# A helical minibinder against a bacterial dehydratase

A leucine lies on a strand of (3R)-hydroxymyristoyl-[acyl-carrier-protein] dehydratase from Flavonifractor plautii, offering a greasy side chain for packing and a backbone for hydrogen bonding. Our 72-residue minibinder starts with two helices laid against this strand.

Target sequence: MLDILPHREPMLFIDTVSRLVPGEEAVASFRARPELPCFAGHFPGTPVLPGVYTIEAAAQAADILMMTTERYAGKLPLFMGVREATFRRKILPGDTLEIHVSLLEEKTERAIAACRGQVFVEGVLAADLELRLAFR

Starting binder: SNLEIRSREELIRFLREAIEGARDTLEVLLRKIEENAGDPKKVKRYFRMFLNAYLFFRSQIESILEAAAENQ

Modelled complex:
């Protein structure tokens, strides 16, 4: 993908990026393919995308957002956690996640960023997340 | 990503999204350069952000084209 994103393969949960203002905001897309193995087990007869997959997709979008800045280009992104996650709707096989990430705050001396992730399906908010990332 | 492109219509759709996204993003960064023209350090910083965004979208377009070629 890009030389400035060392964790390039596989970016399993990002299909395309449609907006990128480095260090400010980005919009990415991911289709929750019905073939994803998680759907067989989560849950039989009622397949639903596990919330951790939604979190990972948002984290990958936030990695792109921050690693296209000069400060973090070429550094290794480390997922430090989720401060808050609200899941408002089930995400189903075949749904396309529209993932909006933005920078909330940054501790540049420690190379730590907090990002908001908002995930929409068909224009309706499905998840609202606060992510913590570090860059080494 | 595991992007699959199975038709000409899909190829055009993905390329349009990438190109329009690149255009919109670069216009925002250009405005930031213009708004900060009196501060050379900020201009240099926004110009490098502009280049990073350009390189990212170029790579995305290349990946779309590679995915289309692999599904022939």
């Amino acid at each position: 993908m890009l030389d400035i994103l060392p964790h390039r393969e596989p970016m399993l949960f990002i299909d395309t990026v449609s907006r990128l203002v480095p260090g400010e905001e980005a919009v990415a897309s991911f289709r929750a393919r019905p073939e994803l193995p998680c759907f067989a087990g989560h849950f039989p007869g009622t397949p639903v995308l596990p919330g951790v997959y939604t979190i990972e997709a948002a984290a990958q979008a936030a990695d792109i957002l921050m690693m296209t800045t000069e400060r973090y280009a070429g550094k290794l992104p480390l997922f430090m956690g989720v401060r808050e996650a609200t899941f408002r709707r089930k995400i189903l096989p075949g749904d396309t996640l529209e993932i909006h990430v933005s920078l909330l705050e940054e501790k540049t001396e420690r190379a730590i960023a907090a990002c908001r992730g908002q995930v929409f399906v068909e224009g309706v908010l499905a998840a609202d997340l606060e992510l913590r990332l570090a860059f080494r | 990503s595991n992007l699959e492109i199975r038709s000409r219509e899909e190829l055009i759709r993905f390329l349009r999204e990438a190109i329009e996204g690149a255009r919109d993003t670069l216009e925002v960064l250009l405005r930031k350069i213009e708004e900060n023209a009196g501060d050379p350090k900020k201009v240099k910083r926004y110009f490098r952000m502009f280049l990073n965004a350009y390189l990212f979208f170029r790579s995305q377009i290349e990946s779309i084209l590679e995915a289309a070629a692999e599904n022939q």

Every structure and binding outcome here is a computer prediction, not a measurement.

## Valine in place of Glu17, isoleucine in place of Val28

Should we prioritize this variant? Yes, predicted binding rises, and both mutations carry forward. On the binder's first helix, Val17 trades glutamate's hydrogen bond to target Thr16 for packing against it, while the longer Ile28 settles against target Arg19. Better nonpolar contact may explain the gain, though neither mutation can claim it alone.

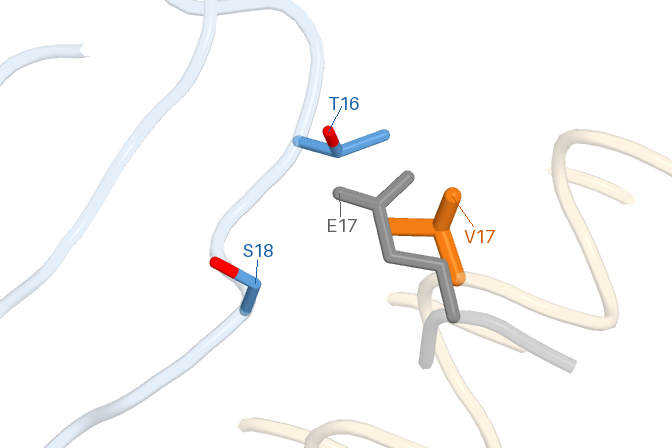
Valine in place of Glu17 beside target Thr16 and Ser18, with the old side chain gray, the new orange and the target blue. These views use one predicted model apiece and draw its polar contacts as dashes; the text counts only contacts that most of the models share.

## Leucine in place of Thr25, proline in place of Met49

Briefly, what happens to binding? It is predicted to fall sharply, with no reliable placement on the target. Leucine lacks the hydroxyl that bonded to target Leu20's backbone. Proline probably distorts the second helix, where methionine lay against target Val21, Pro22 and Glu24.

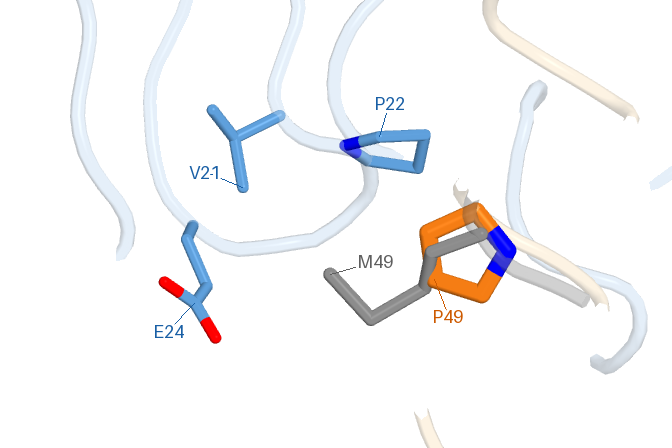
Proline in place of Met49, overlaid on the earlier pose, near target Val21, Pro22 and Glu24.

## Methionine in place of Leu3, alanine in place of Phe56

Is this variant worse than the best design so far? Yes, its modelled binding is far worse and its position uncertain. The binder's loop residue Leu3 touched target Asp15, while Phe56 nestled among target Val17, Leu20, Ile64 and Thr68. Alanine probably leaves that largely hydrophobic pocket empty.

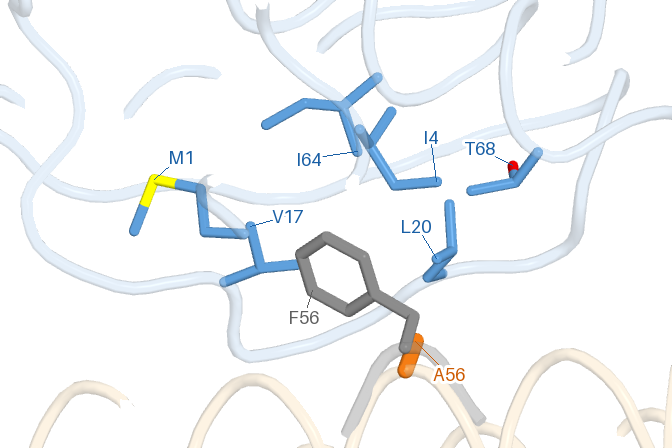
Alanine in place of Phe56, overlaid on the earlier pose, among target Val17, Leu20, Ile64 and Thr68.

## Isoleucine in place of Phe14, arginine in place of Ser59

Does this pair deserve priority? Not particularly; computed binding is about unchanged, so we leave it behind. Binder positions 14 and 17 both loosen from target Thr16, and Arg59 finds no lasting partner where serine grazed target Met1. These contacts may contribute little.

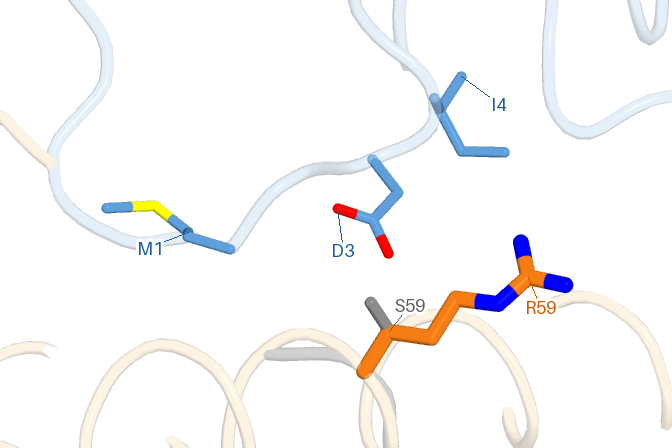
Arginine in place of Ser59, near target Met1, Asp3 and Ile4.

## Proline in place of Leu3, asparagine in place of Gln60

What do these mutations do to binding? They are predicted to impair it. Pro3 gives up target Asp15, and Asn60, one carbon shorter than glutamine, loses the packing on target Thr16 and the bond to target Val17's backbone. New salt bridges from binder Glu4 to target Arg31 and Arg33 apparently cannot compensate.

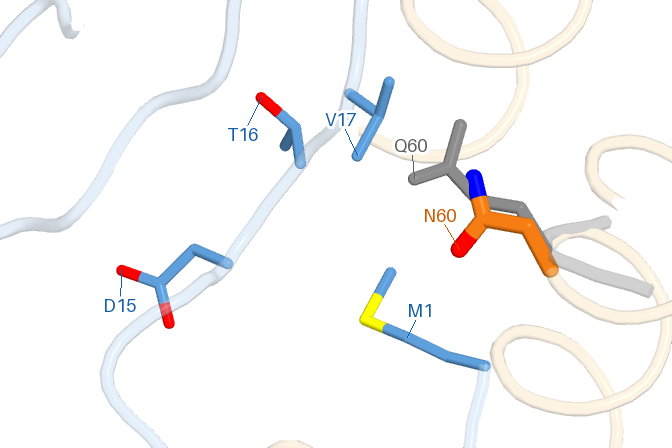
Asparagine in place of Gln60, near target Met1, Thr16 and Val17.

## Alanine in place of Gly21, valine in place of Phe57

Is this a weaker binder? Yes, by prediction. Ala21 rests on target Ser18, but Val57 reaches only target Leu20, whereas the ring also covered target Val17 and Arg19. The binder shifts and its Thr25 lets go of target Leu20, suggesting a poorer fit along the strand.

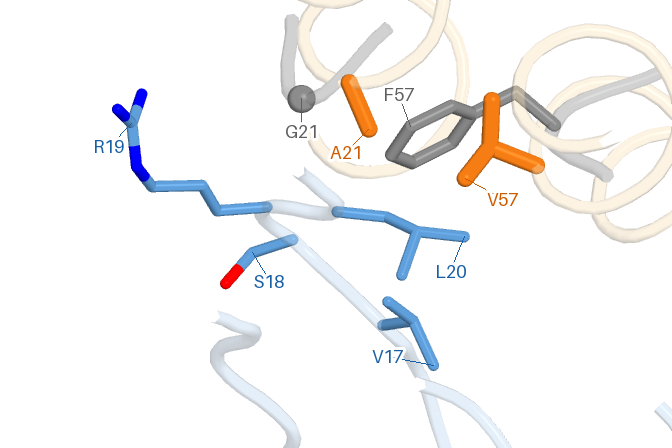
Valine in place of Phe57 and alanine in place of Gly21, along target Val17 through Leu20.

## Leucine in place of Lys32, glutamate in place of Ser59

Should we put this variant forward? No, predicted binding drops steeply, and no convincing complex emerges. Leucine cannot keep lysine's salt bridge to target Glu24, and glutamate adds bulk and charge near target Met1. Either could be responsible.

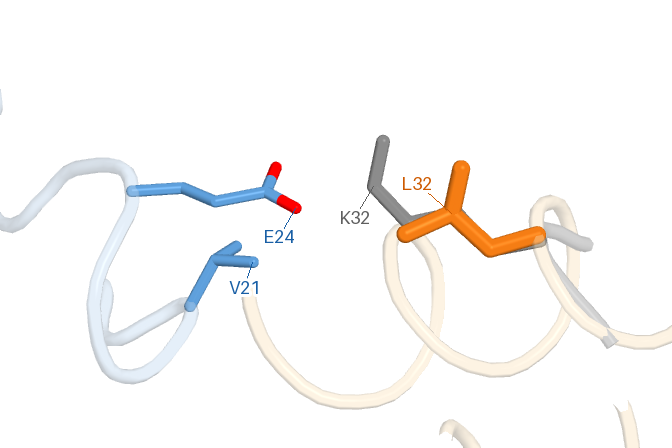
Leucine in place of Lys32, overlaid on the earlier pose, near target Val21 and Glu24.

## Serine in place of Thr25, aspartate in place of Ser63

And the effect of this pair? Computed binding improves, making this the best design so far. Ser25 keeps a hydroxyl and the bond to target Leu20's backbone, while Asp63 brushes target Met1 where serine had no partner. Target Val21 now meets binder Ile28 instead of Met49. These small changes do not clearly explain the gain.

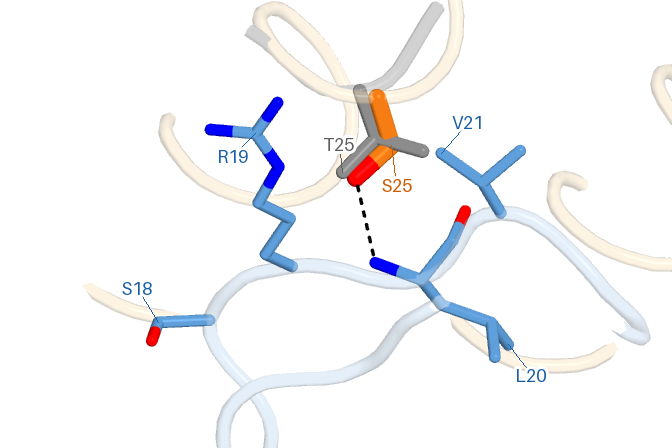
Serine in place of Thr25, along target Ser18 through Val21.

## Arginine in place of Phe14, leucine in place of Gln60

Is this variant worse than our new best? No, the predictions are comparable, and it is not kept. Arg14 leaves target Thr16 for a salt bridge with target Asp15, but approaches the target's positive Arg33. Leu60 keeps its packing without the backbone bond. New hydrogen bonds from binder Ser59 and Asp63 to the target's first three residues may offset that loss.

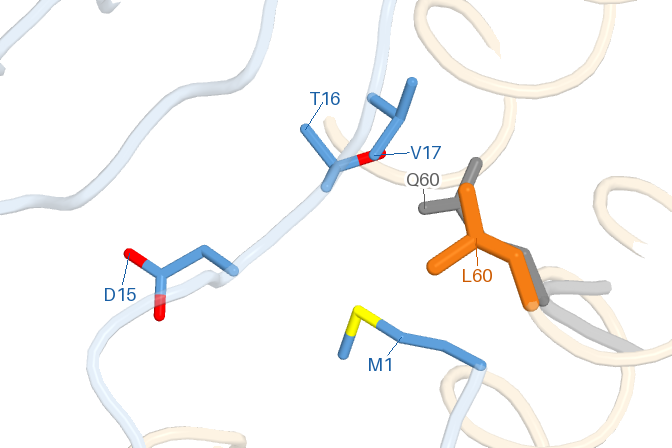
Leucine in place of Gln60, near target Met1, Thr16 and Val17.

## Valine in place of Lys32, lysine in place of Met49

Would you prioritize making this one? You should not: expected binding falls greatly, and the binder finds no dependable position. Valine cannot pair with target Glu24, and lysine brings charge to a nonpolar contact with target Pro22. We cannot separate their costs.

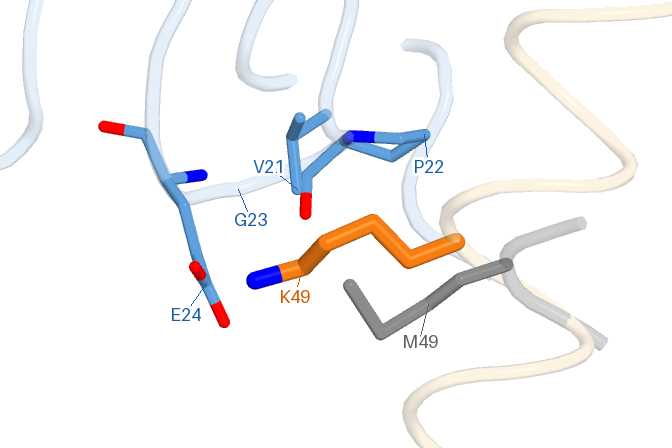
Lysine in place of Met49, overlaid on the earlier pose, beside target Val21 through Glu24.

## Serine in place of Glu4, leucine in place of Gln60

In short, how does binding respond? It weakens in the prediction. Ser4 only skims target Arg33, where glutamate had no steady hold. Leu60 again forfeits the bond to target Val17, and binder Phe57 loses target Arg19. With no new hydrogen bonds, these losses may go uncompensated.

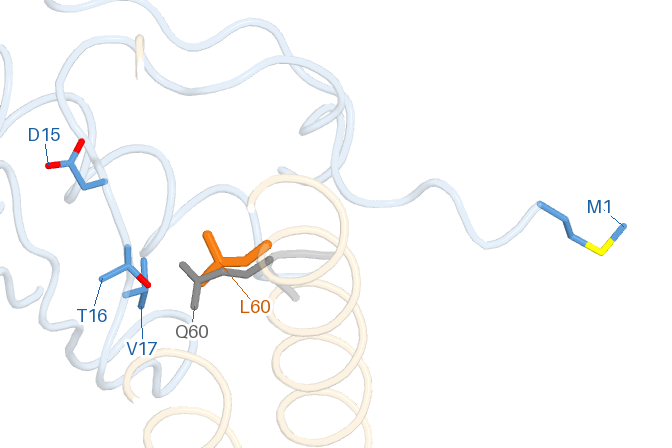
Leucine in place of Gln60, beside target Thr16 and Val17.

## Phenylalanine in place of Ile28, aspartate in place of Gln60

Does this variant bind less well than the best design so far? Yes, it is predicted to be much worse, with no trustworthy docking. Phenylalanine may crowd target Val21, where isoleucine fitted. Aspartate is shorter than glutamine, charged and unable to donate a hydrogen bond, probably a poor match for target Val17's backbone.

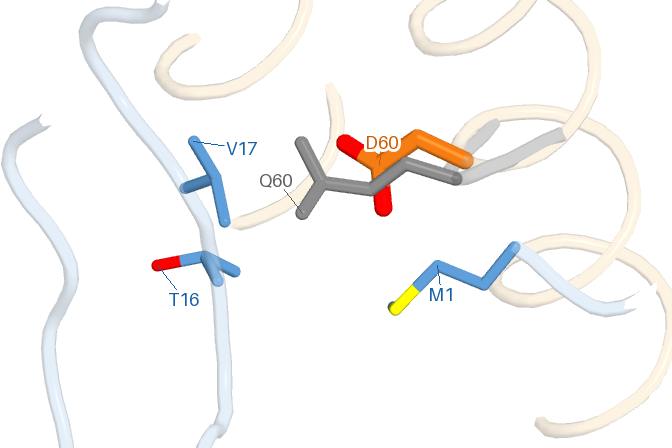
Aspartate in place of Gln60, overlaid on the earlier pose, near target Met1, Thr16 and Val17.

## Alanine in place of Met49, leucine in place of Gln60

Is there reason to favor this pair? None in particular; modelled binding stays about level, and neither mutation is retained. Ala49 still meets target Pro22, while Leu60 keeps only its packing on target Val17. Compensation may come from binder Leu29, Tyr46 and Phe56, which newly reach target Val21, Glu24 and Leu5, respectively.

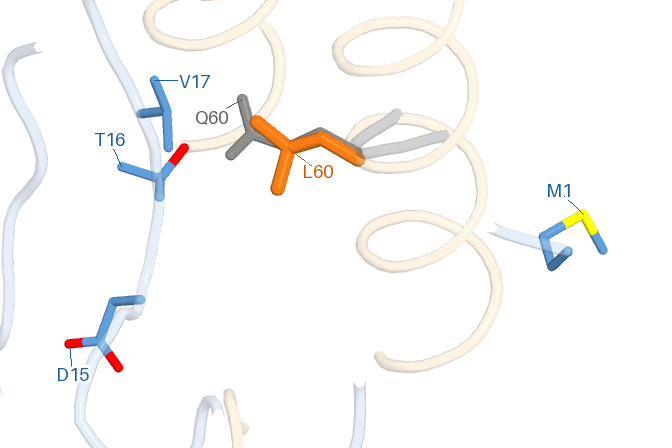
Leucine in place of Gln60, with target Met1 and Asp15 through Val17.

## Alanine in place of Gly21, tryptophan in place of Phe56

What becomes of binding here? It is severely impaired in the prediction, leaving the binder's placement unclear. Tryptophan may be too large for the pocket that held phenylalanine. Alanine also adds bulk where glycine grazed target Ser18, so it may share the blame.

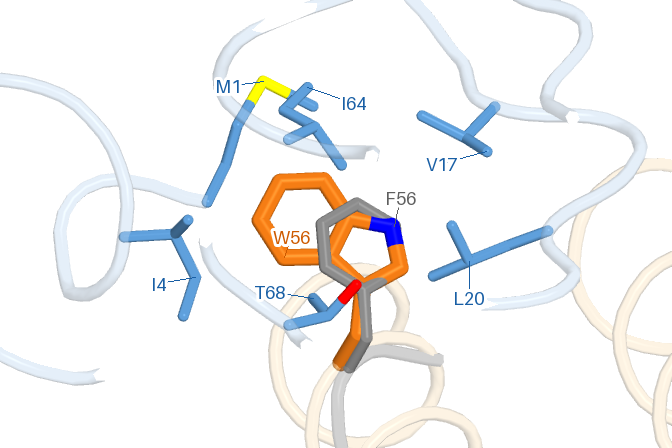
Tryptophan in place of Phe56, among target Val17, Leu20, Ile64 and Thr68.

## Arginine in place of Lys32, histidine in place of Asn52

Is this variant any worse? No, computed binding is similar, and the best design so far stands. Arginine preserves the salt bridge to target Glu24. Histidine keeps asparagine's bond to target Thr68's backbone and adds packing on target Ile4 and Glu70, without evident benefit.

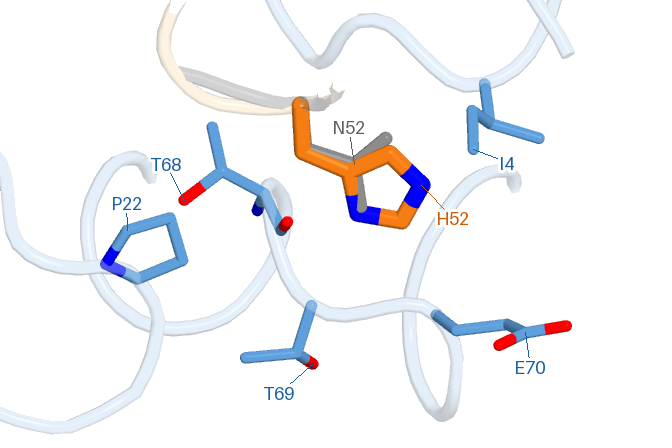
Histidine in place of Asn52, near target Ile4, Thr68 and Glu70.

## Arginine in place of Leu55, glutamine in place of Phe56

Should this variant move up our list? No, predicted binding falls heavily, and no clear binding mode remains. Arginine puts charge where leucine lightly touched target Ile4. Glutamine offers a polar amide to the hydrophobic pocket, probably a poor substitute for the ring.

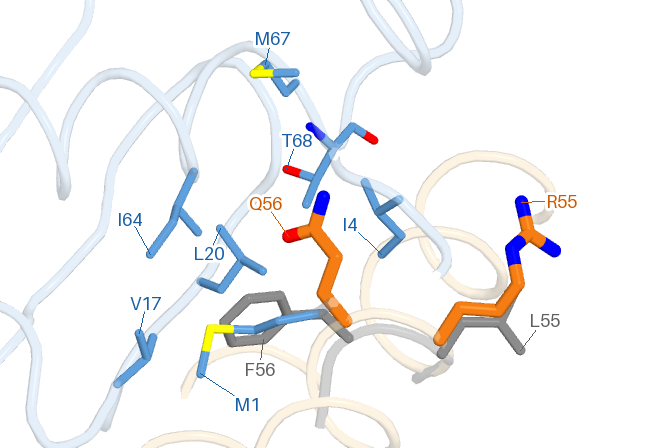
Glutamine in place of Phe56 and arginine in place of Leu55, overlaid on the earlier pose, near target Ile4, Val17, Leu20 and Ile64.

## What does this target want?

The best design overall carries Val17, Ser25, Ile28 and Asp63, and is predicted to bind far better than the start, with a confidently modelled interface.

Final binder: SNLEIRSREELIRFLRVAIEGARDSLEILLRKIEENAGDPKKVKRYFRMFLNAYLFFRSQIEDILEAAAENQ

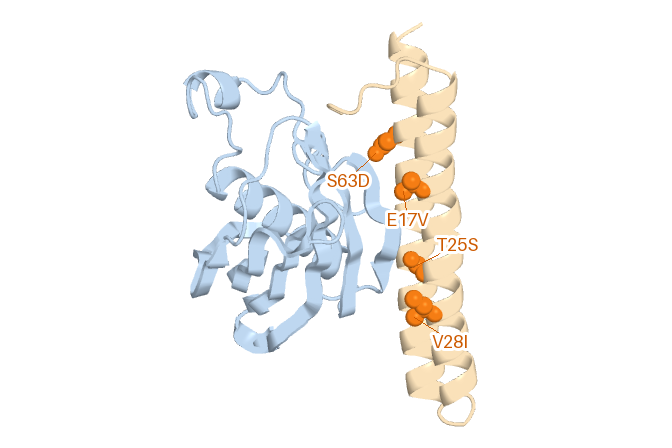
The final complex, with the target pale blue, the binder pale orange and the mutated side chains as orange spheres.

On the binder's second helix, the predictions favor phenylalanines at 56 and 57, both against target Val17 and Leu20. They also favor side chains that hydrogen bond to the target's backbone: asparagine or histidine at 52 for target Thr68, and glutamine at 60 for target Val17. Leucine at 60 breaks even only alongside new contacts elsewhere. Methionine or alanine at 49 can cover target Pro22.

On the first helix, they favor a small hydroxyl side chain at 25 for target Leu20, branched nonpolar residues at 17 and 28, and a positive charge at 32 facing target Glu24.

Because the mutations came in pairs, the warnings are inferences: avoid shrinking, enlarging or polarizing position 56, shortening 57 or 60, removing the hydroxyl at 25 or the charge at 32, and placing proline or lysine at 49.